Student: We have a nanobody designed against a putative head-tail connector protein.

Target: MTSEQKKALLVTVKNHLRVTWDEEDEDLISMIDRAIAYFKSVTGADLDFTVEGQARQLLLERCRYVYNRSTEEFENNFRHEIINLQFRVAIDERRERLGKT

Starting nanobody: QVQLVESGGGSVQAGGSLRLSCAASGNISSIKTLGWFRQAPGKEREGVAALVKLVDFTYYADSVKGRFTVSLDNAKNTVYLQMNSLKPEDTALYYCAAAKNGRILGILEPESYDYWGQGTQVTVSA

The two are predicted to dock like this:
Amino acid sequence: MTSEQKKALLVTVKNHLRVTWDEEDEDLISMIDRAIAYFKSVTGADLDFTVEGQARQLLLERCRYVYNRSTEEFENNFRHEIINLQFRVAIDERRERLGKT
Amino acid sequence: QVQLVESGGGSVQAGGSLRLSCAASGNISSIKTLGWFRQAPGKEREGVAALVKLVDFTYYADSVKGRFTVSLDNAKNTVYLQMNSLKPEDTALYYCAAAKNGRILGILEPESYDYWGQGTQVTVSA
């Protein structure tokens, strides 16, 4: 993810959290990086968070739960969505394995 | 830094049941997927059952669907394989395995797994 893409994602995350101040920006960037790593661990894949879709929506909700110190509840509340994301990744990887372009 | 120890193997007559256990220790917070594999003499190691910890997703080889059940006791860090309606074809050395990611594709492929136990023998008599 480019620096410009990460800055745009930070603005989106701040709007989602209703954070209007800049003093937390470094901490929020670190939180976003950890959330991206979380979804890499969960799916085994690098996801594109720069486009609208399930991955981006889950990233925003992950950030909201982490920001509000409710990290343990994220997986319980989004279990179905996480498994759907895992299956989407598997479908896409199978297509790549079969050499379709 | 993850150790896996299987137990519960043994000999049983066809139609019988066994429950295998796999105790995990070490850096268990890094584990996302747990699997059971087996290897019969002269055959390649094959995936039997797997569980993705995060979402309690389970997956089974066609040859064992409806007969085997994988489950996890998070408090004990122990995964189980309940094997019912055993057949002579189920005779094999059974291995527990663990992976550091929750990837679904290849969940029954040995190459997807980072840590392995020593195995426990299951023998099913006709």

How does it sit?

Tutor: All the complexes here are models, so every binding outcome is a prediction rather than a measurement. Numbering is sequential along each chain, not an antibody scheme.

The binder meets a largely helical surface with two loops. In CDR2, L54 rests against target V42, E75 and I82, and its backbone hydrogen-bonds to R79. Binder V55 lies against target R79, I82 and I83, and binder F57 against F87.

In CDR3, N101 and R103 touch the target's loop residue G44. R103 also hydrogen-bonds to that backbone and forms a salt bridge with target E93. Binder G102 hydrogen-bonds to the target's S41 backbone and to Q86. Binder I104 covers target Q86, F87 and A90, while L105 continues along A90, E93, R94 and R97.

Student: What happens with L54W/V55Q in CDR2?

Tutor: Predicted binding is greatly reduced, and the candidate has no reliable placement. Both original side chains lie against partly nonpolar surface around target I82. Tryptophan adds bulk and glutamine adds polarity, so either could be responsible.

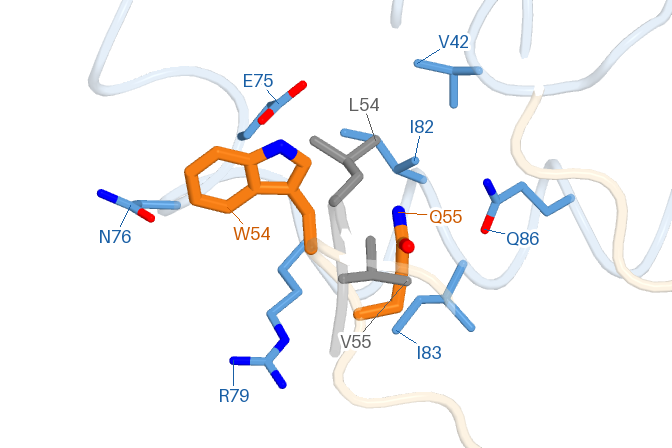
L54W/V55Q near target V42, R79 and I82, with old side chains in gray, new ones in orange and target residues in blue. In every panel, a dashed line is a polar contact in that particular model; a bond that most other predictions lack is treated as absent in the text.

Student: And F57W, in the same loop?

Tutor: The predicted effect is positive. Phenylalanine touches only target F87, whereas tryptophan reaches I83 too. The larger ring probably covers more of this hydrophobic patch. This candidate becomes the running best.

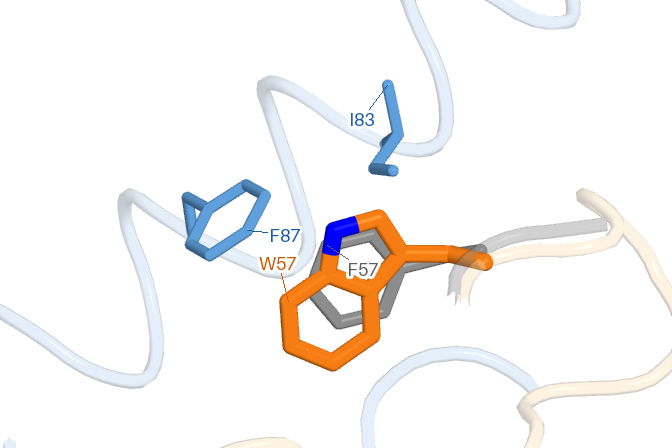
F57W beside target I83 and F87.

Student: How does G102A/L105R fare in CDR3?

Tutor: It is a much poorer predicted binder, without a dependable pose. G102 hydrogen-bonds directly to the target backbone, where even a methyl group may crowd it. Arginine at 105 would put positive charge near target R97, in place of leucine's nonpolar contact. The two effects can't be separated.

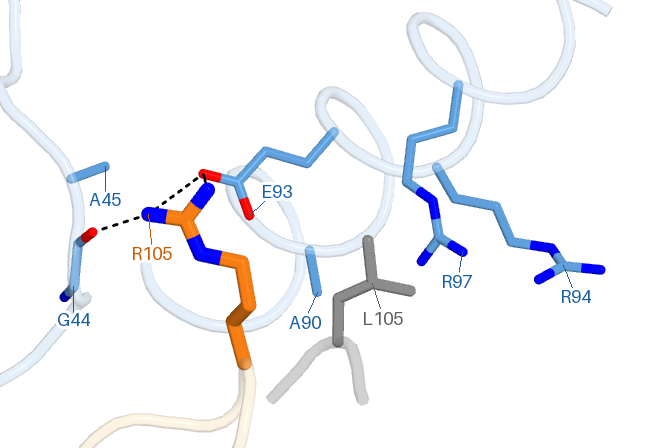
L105R near target A90, E93, R94 and R97.

Student: What about L54E/L105M?

Tutor: That pair is predicted to be strongly deleterious, and no convincing complex forms. Glutamate at 54 could be repelled by target E75, which leucine touches. Methionine keeps 105 nonpolar, but its flexibility may suit the surface at target A90 less well.

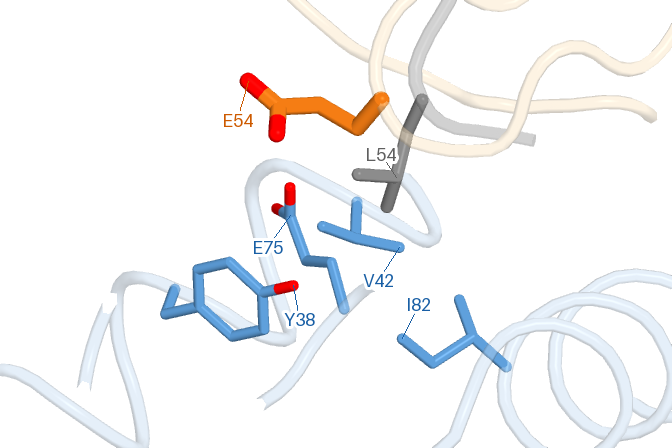
L54E near target V42, E75 and I82.

Student: What does K32W/N101T do?

Tutor: Predicted binding is improved. In CDR1, K32 only grazes target S41, but tryptophan settles against Y38, S41 and V42. Threonine at 101 keeps asparagine's contact with target G44. Meanwhile, binder L54 loses target V42, and G102 loses its hydrogen bond to Q86. The new aromatic packing is a plausible source of the gain, though neither replacement is seen alone. Both join the running best.

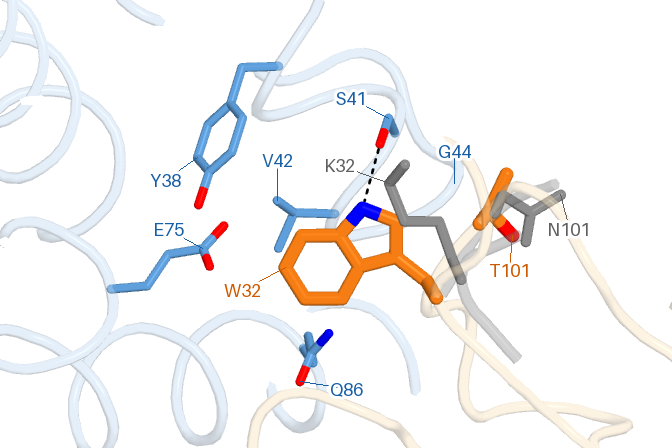
K32W/N101T with target Y38, S41, V42 and G44.

Student: Building on that, T101I/G102D?

Tutor: The candidate is predicted to bind far more weakly, and its position is uncertain. Isoleucine removes a hydroxyl from the residue touching target G44. Binder G102 now hydrogen-bonds to the backbones of target S41 and V42, and aspartate would bring bulk and charge into that close approach.

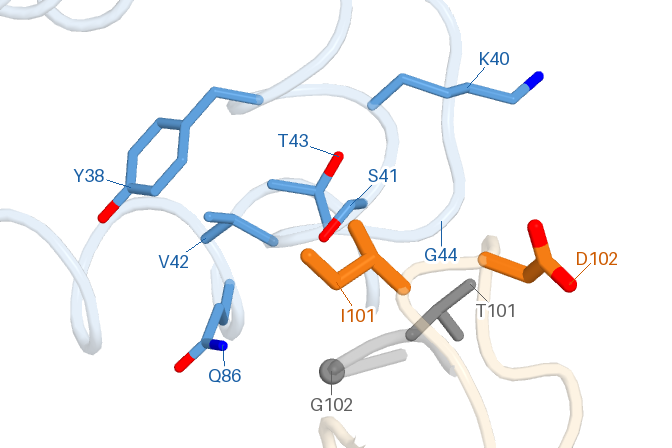
T101I/G102D overlaid on the earlier pose, near target S41, V42 and G44.

Student: And G102L/I104R?

Tutor: The predicted effect is strongly negative, with no trustworthy pose. Leucine may obstruct the backbone pairing at 102. Arginine at 104 puts a charge where isoleucine covers target Q86, F87 and A90, a mostly nonpolar patch. Either might be enough.

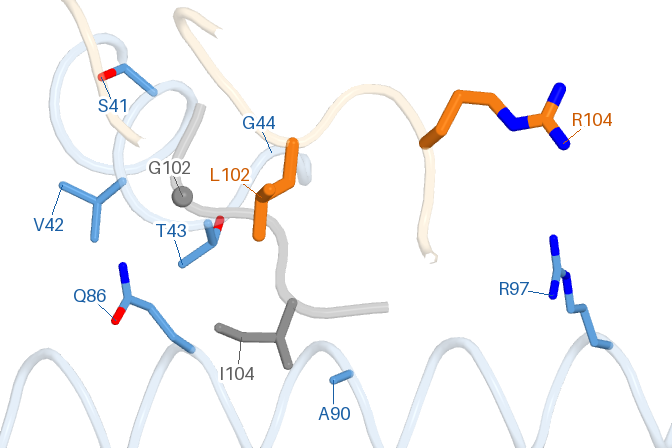
G102L/I104R overlaid on the earlier pose, near target V42, Q86 and A90.

Student: How about K100T/G102D?

Tutor: Predicted binding is sharply reduced, and the model finds no settled arrangement. Binder K100 merely brushes target S41, so it has little direct contact to lose. Suspicion falls more on replacing G102, though this pair doesn't isolate it.

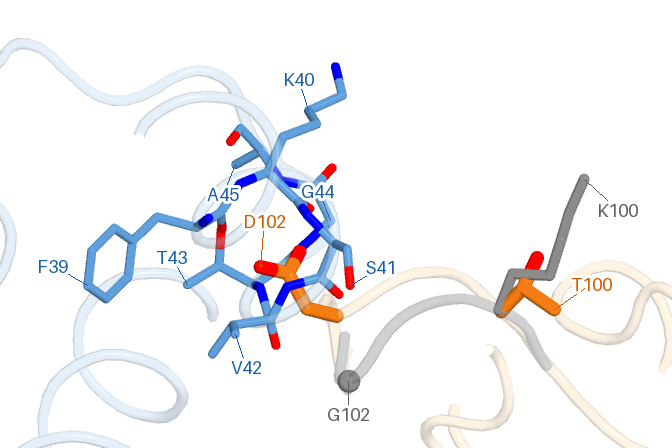
K100T/G102D overlaid on the earlier pose, near target S41, V42 and T43.

Student: What comes of W57V/R103W?

Tutor: It makes a far poorer predicted binder that cannot be placed reliably. Valine has much less reach than the tryptophan lying on target F87. Tryptophan at 103 cannot reproduce arginine's salt bridge to target E93, and may also disturb its hydrogen bond to the G44 backbone.

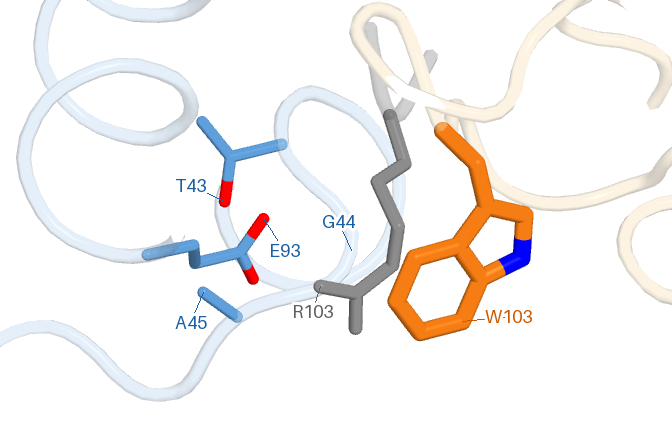
R103W overlaid on the earlier pose, near target G44 and E93.

Student: What about L54N/K100T?

Tutor: This is predicted to be beneficial, and both replacements enter the running best. Asparagine at 54 keeps leucine's contact with target E75 but gives up I82. Threonine at 100, like lysine, only skims target S41. A neutral amide may suit an acidic neighbor better than leucine does, but the contacts don't clearly explain the gain. K100T is evidently tolerable here, which points further toward G102D in the earlier pair.

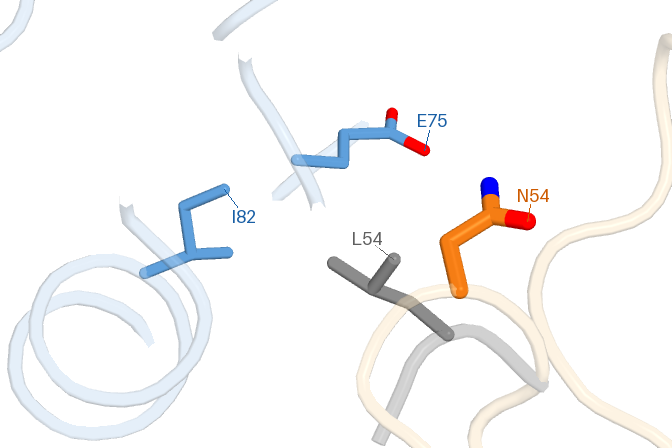
L54N beside target E75 and I82.

Student: And I104F by itself?

Tutor: Its predicted effect is severely negative, leaving no credible pose. Isoleucine fits against target Q86, F87 and A90. Phenylalanine is hydrophobic too, so the likely problem is shape: a broad, rigid ring may not fit where the branched chain does.

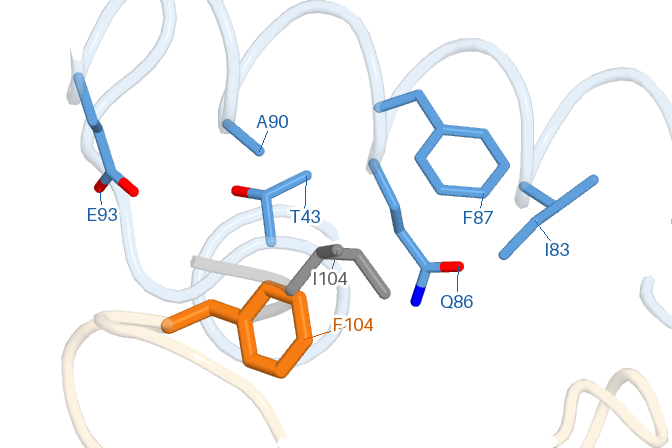
I104F overlaid on the earlier pose, near target Q86, F87 and A90.

Student: What does G106D do?

Tutor: Predicted binding is heavily reduced, and the placement becomes unreliable. Binder G106 has no consistent contact with the target, so lost contacts don't explain this. The replacement may change how CDR3 folds in this design.

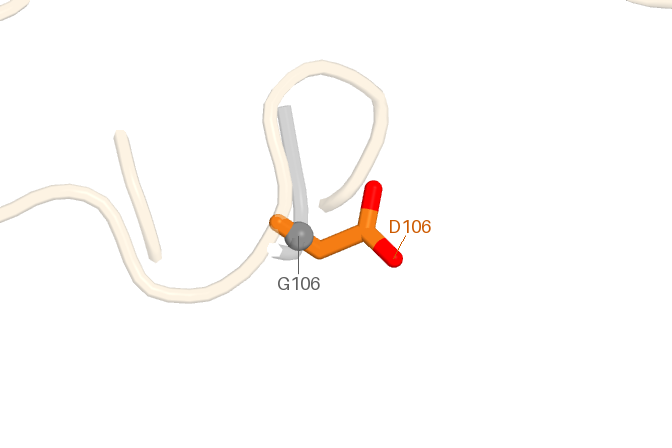
G106D overlaid on the earlier pose, with no target residue close enough to be drawn.

Student: How does G102M fare?

Tutor: It is predicted to bind much more weakly, with no well-defined complex. This time the loss belongs to position 102 alone. Even a flexible side chain seems incompatible with glycine's backbone pairing to target S41 and V42.

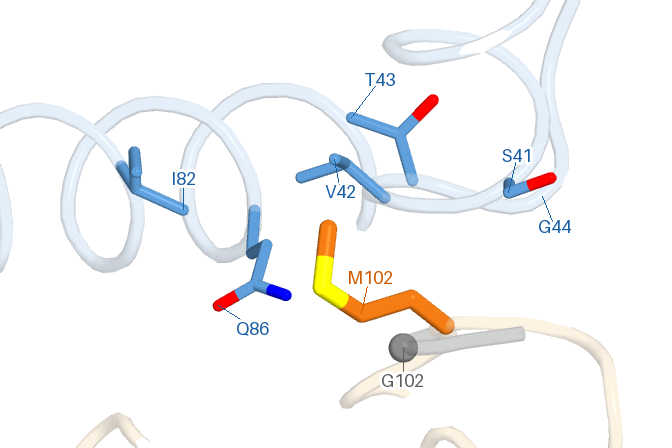
G102M overlaid on the earlier pose, near target S41, V42 and Q86.

Student: And G102K?

Tutor: Lysine is also predicted to be highly deleterious, and the pose is again unresolved. Small, hydrophobic, acidic and basic replacements at 102 all appear in candidates that fare badly. That suggests a need for glycine's small size or backbone freedom beside target S41 and V42.

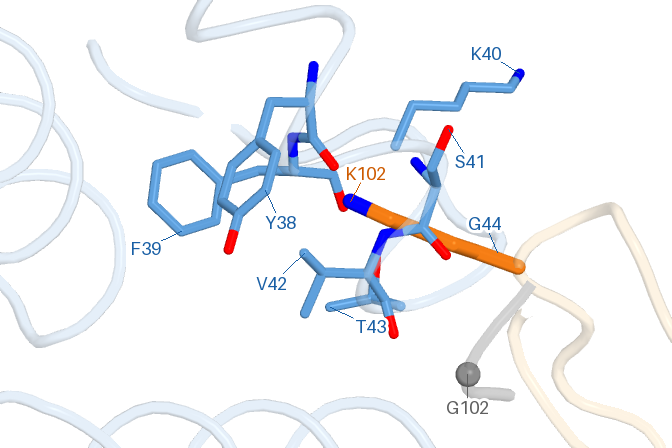
G102K overlaid on the earlier pose, near target S41, V42 and G44.

Student: What happens with V55I/L105D?

Tutor: The candidate is a far poorer predicted binder. Isoleucine at 55 keeps target I82 and I83 but loses R79. Aspartate at 105 still touches target A90 and forms salt bridges with R94 and R97, yet it gives up leucine's packing on E93 and R94 and brings its charge close to E93. Repulsion and lost nonpolar contact may outweigh the salt bridges, although V55I could contribute.

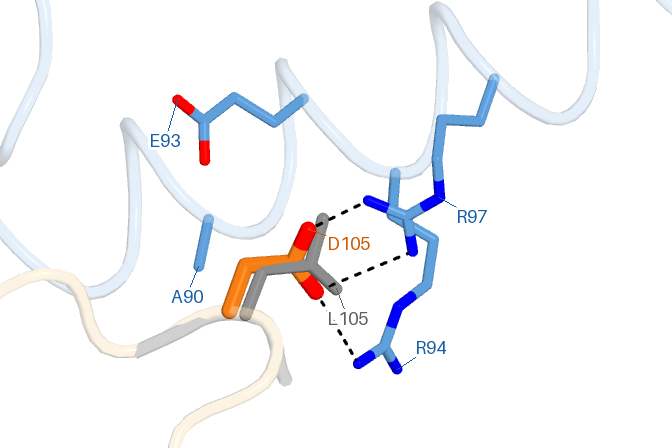
L105D among target A90, E93, R94 and R97.

Student: What about V55D alone?

Tutor: The predicted effect is markedly negative, and no pose is dependable. Valine nestles against target R79, I82 and I83. Aspartate might pair with the arginine, but stripping water from its charge beside two isoleucines is probably too costly.

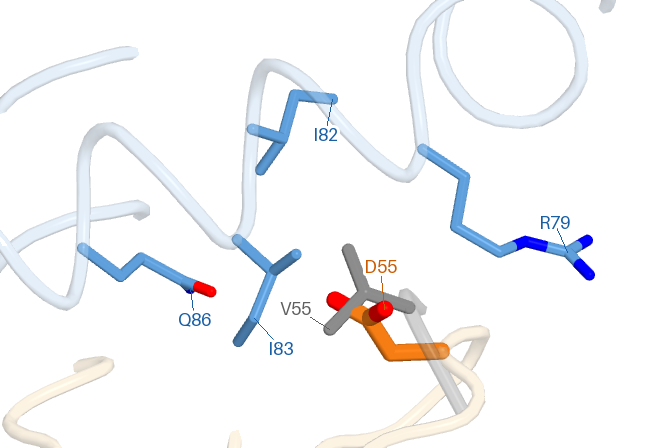
V55D overlaid on the earlier pose, near target R79, I82 and I83.

Student: And V52S/G106D?

Tutor: Together they give a better predicted binder, the new running best. In CDR2, valine at 52 barely reaches target Q86, and serine makes no lasting contact. Aspartate at 106 forms a salt bridge with target R97, where glycine offers nothing. Elsewhere, binder W57 trades contact with target F87 for a hydrogen bond to Q86. Binder R103 leaves target G44 and comes near the like-charged R97.

G106D alone is strongly unfavorable in the same background, so its predicted effect depends on V52S. Perhaps serine lets the loops shift so that aspartate reaches its partner. We don't see what V52S does alone.

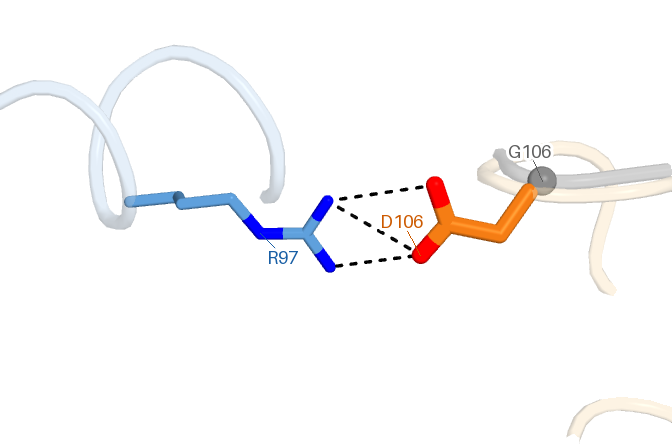
G106D beside target R97.

Student: How does N54P/L105I do?

Tutor: Predicted binding is reduced, so the running best stands. Asparagine at 54 now hydrogen-bonds to target E75. Proline loses that residue, though it keeps the backbone bond to R79 and lies against R79 and I82. Isoleucine at 105 touches the same target residues as leucine.

Binder K53 gains a backbone hydrogen bond to target Q86, and W57 returns to F87 but loses its bond to Q86. Binder V55 loses target I82, and D56 its salt bridge with R79. This CDR2 rearrangement makes proline the likelier cause, without clearing L105I.

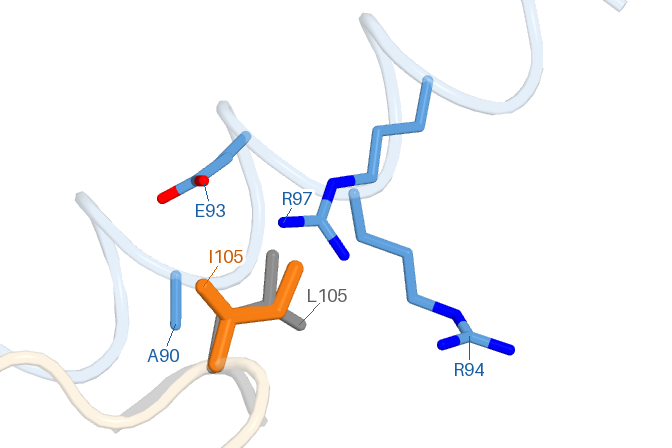
L105I against target A90, E93, R94 and R97.

Student: What about W32Y/R103N?

Tutor: It is predicted to bind far more weakly, with no reliable placement. Binder W32 by now spans target Y38, S41, V42, E75 and I82, which tyrosine's smaller ring may not cover. Asparagine at 103 removes the like charge near target R97, but also the salt bridge with E93. Either replacement could account for the loss.

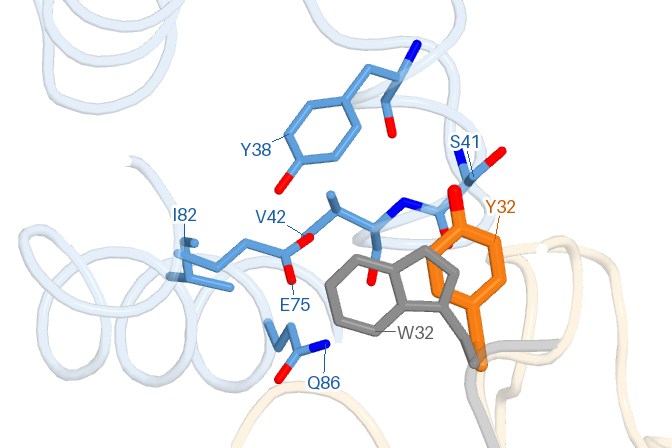
W32Y overlaid on the earlier pose, near target Y38, V42 and I82.

Student: Which design comes out best overall?

Tutor: The one carrying K32W/V52S/L54N/F57W/K100T/N101T/G106D. Its predicted binding is greatly improved over the start, and its interface is modeled with confidence.

Final nanobody: QVQLVESGGGSVQAGGSLRLSCAASGNISSIWTLGWFRQAPGKEREGVAALSKNVDWTYYADSVKGRFTVSLDNAKNTVYLQMNSLKPEDTALYYCAAATTGRILDILEPESYDYWGQGTQVTVSA

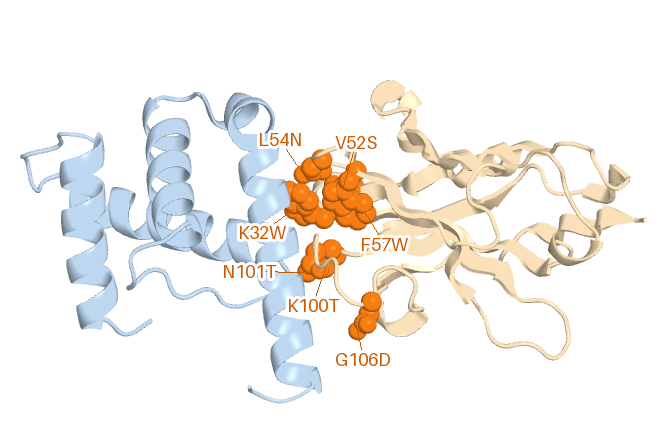
The whole final complex, with the target in pale blue, the binder in pale orange and side chains that differ from the start as orange spheres.

Student: So what does this target want from a binder?

Tutor: The predictions favor large aromatics at two binder positions: W32 over target Y38, V42 and I82, and W57 against I83. They favor compact aliphatic side chains along the helix, with V55 on target I82 and I83, I104 on F87 and A90, and L105 between A90 and R97. Binder 102 is best left as glycine, its backbone paired with target S41 and V42.

Around those contacts, they favor matched polar partners: binder N54 with target E75, D56 with R79, R103 with E93, and D106 with R97, the last seen to help only alongside S52.

They disfavor side chains at 102, an acid at 55 and a phenylalanine ring at 104. Less certainly, since these replacements come in pairs, they disfavor charge at 104 or 105, tryptophan, glutamate or proline at 54, and losing the arginine at 103. A new salt bridge is not enough by itself, and seems to help only when the surrounding packing and loop shape accommodate it.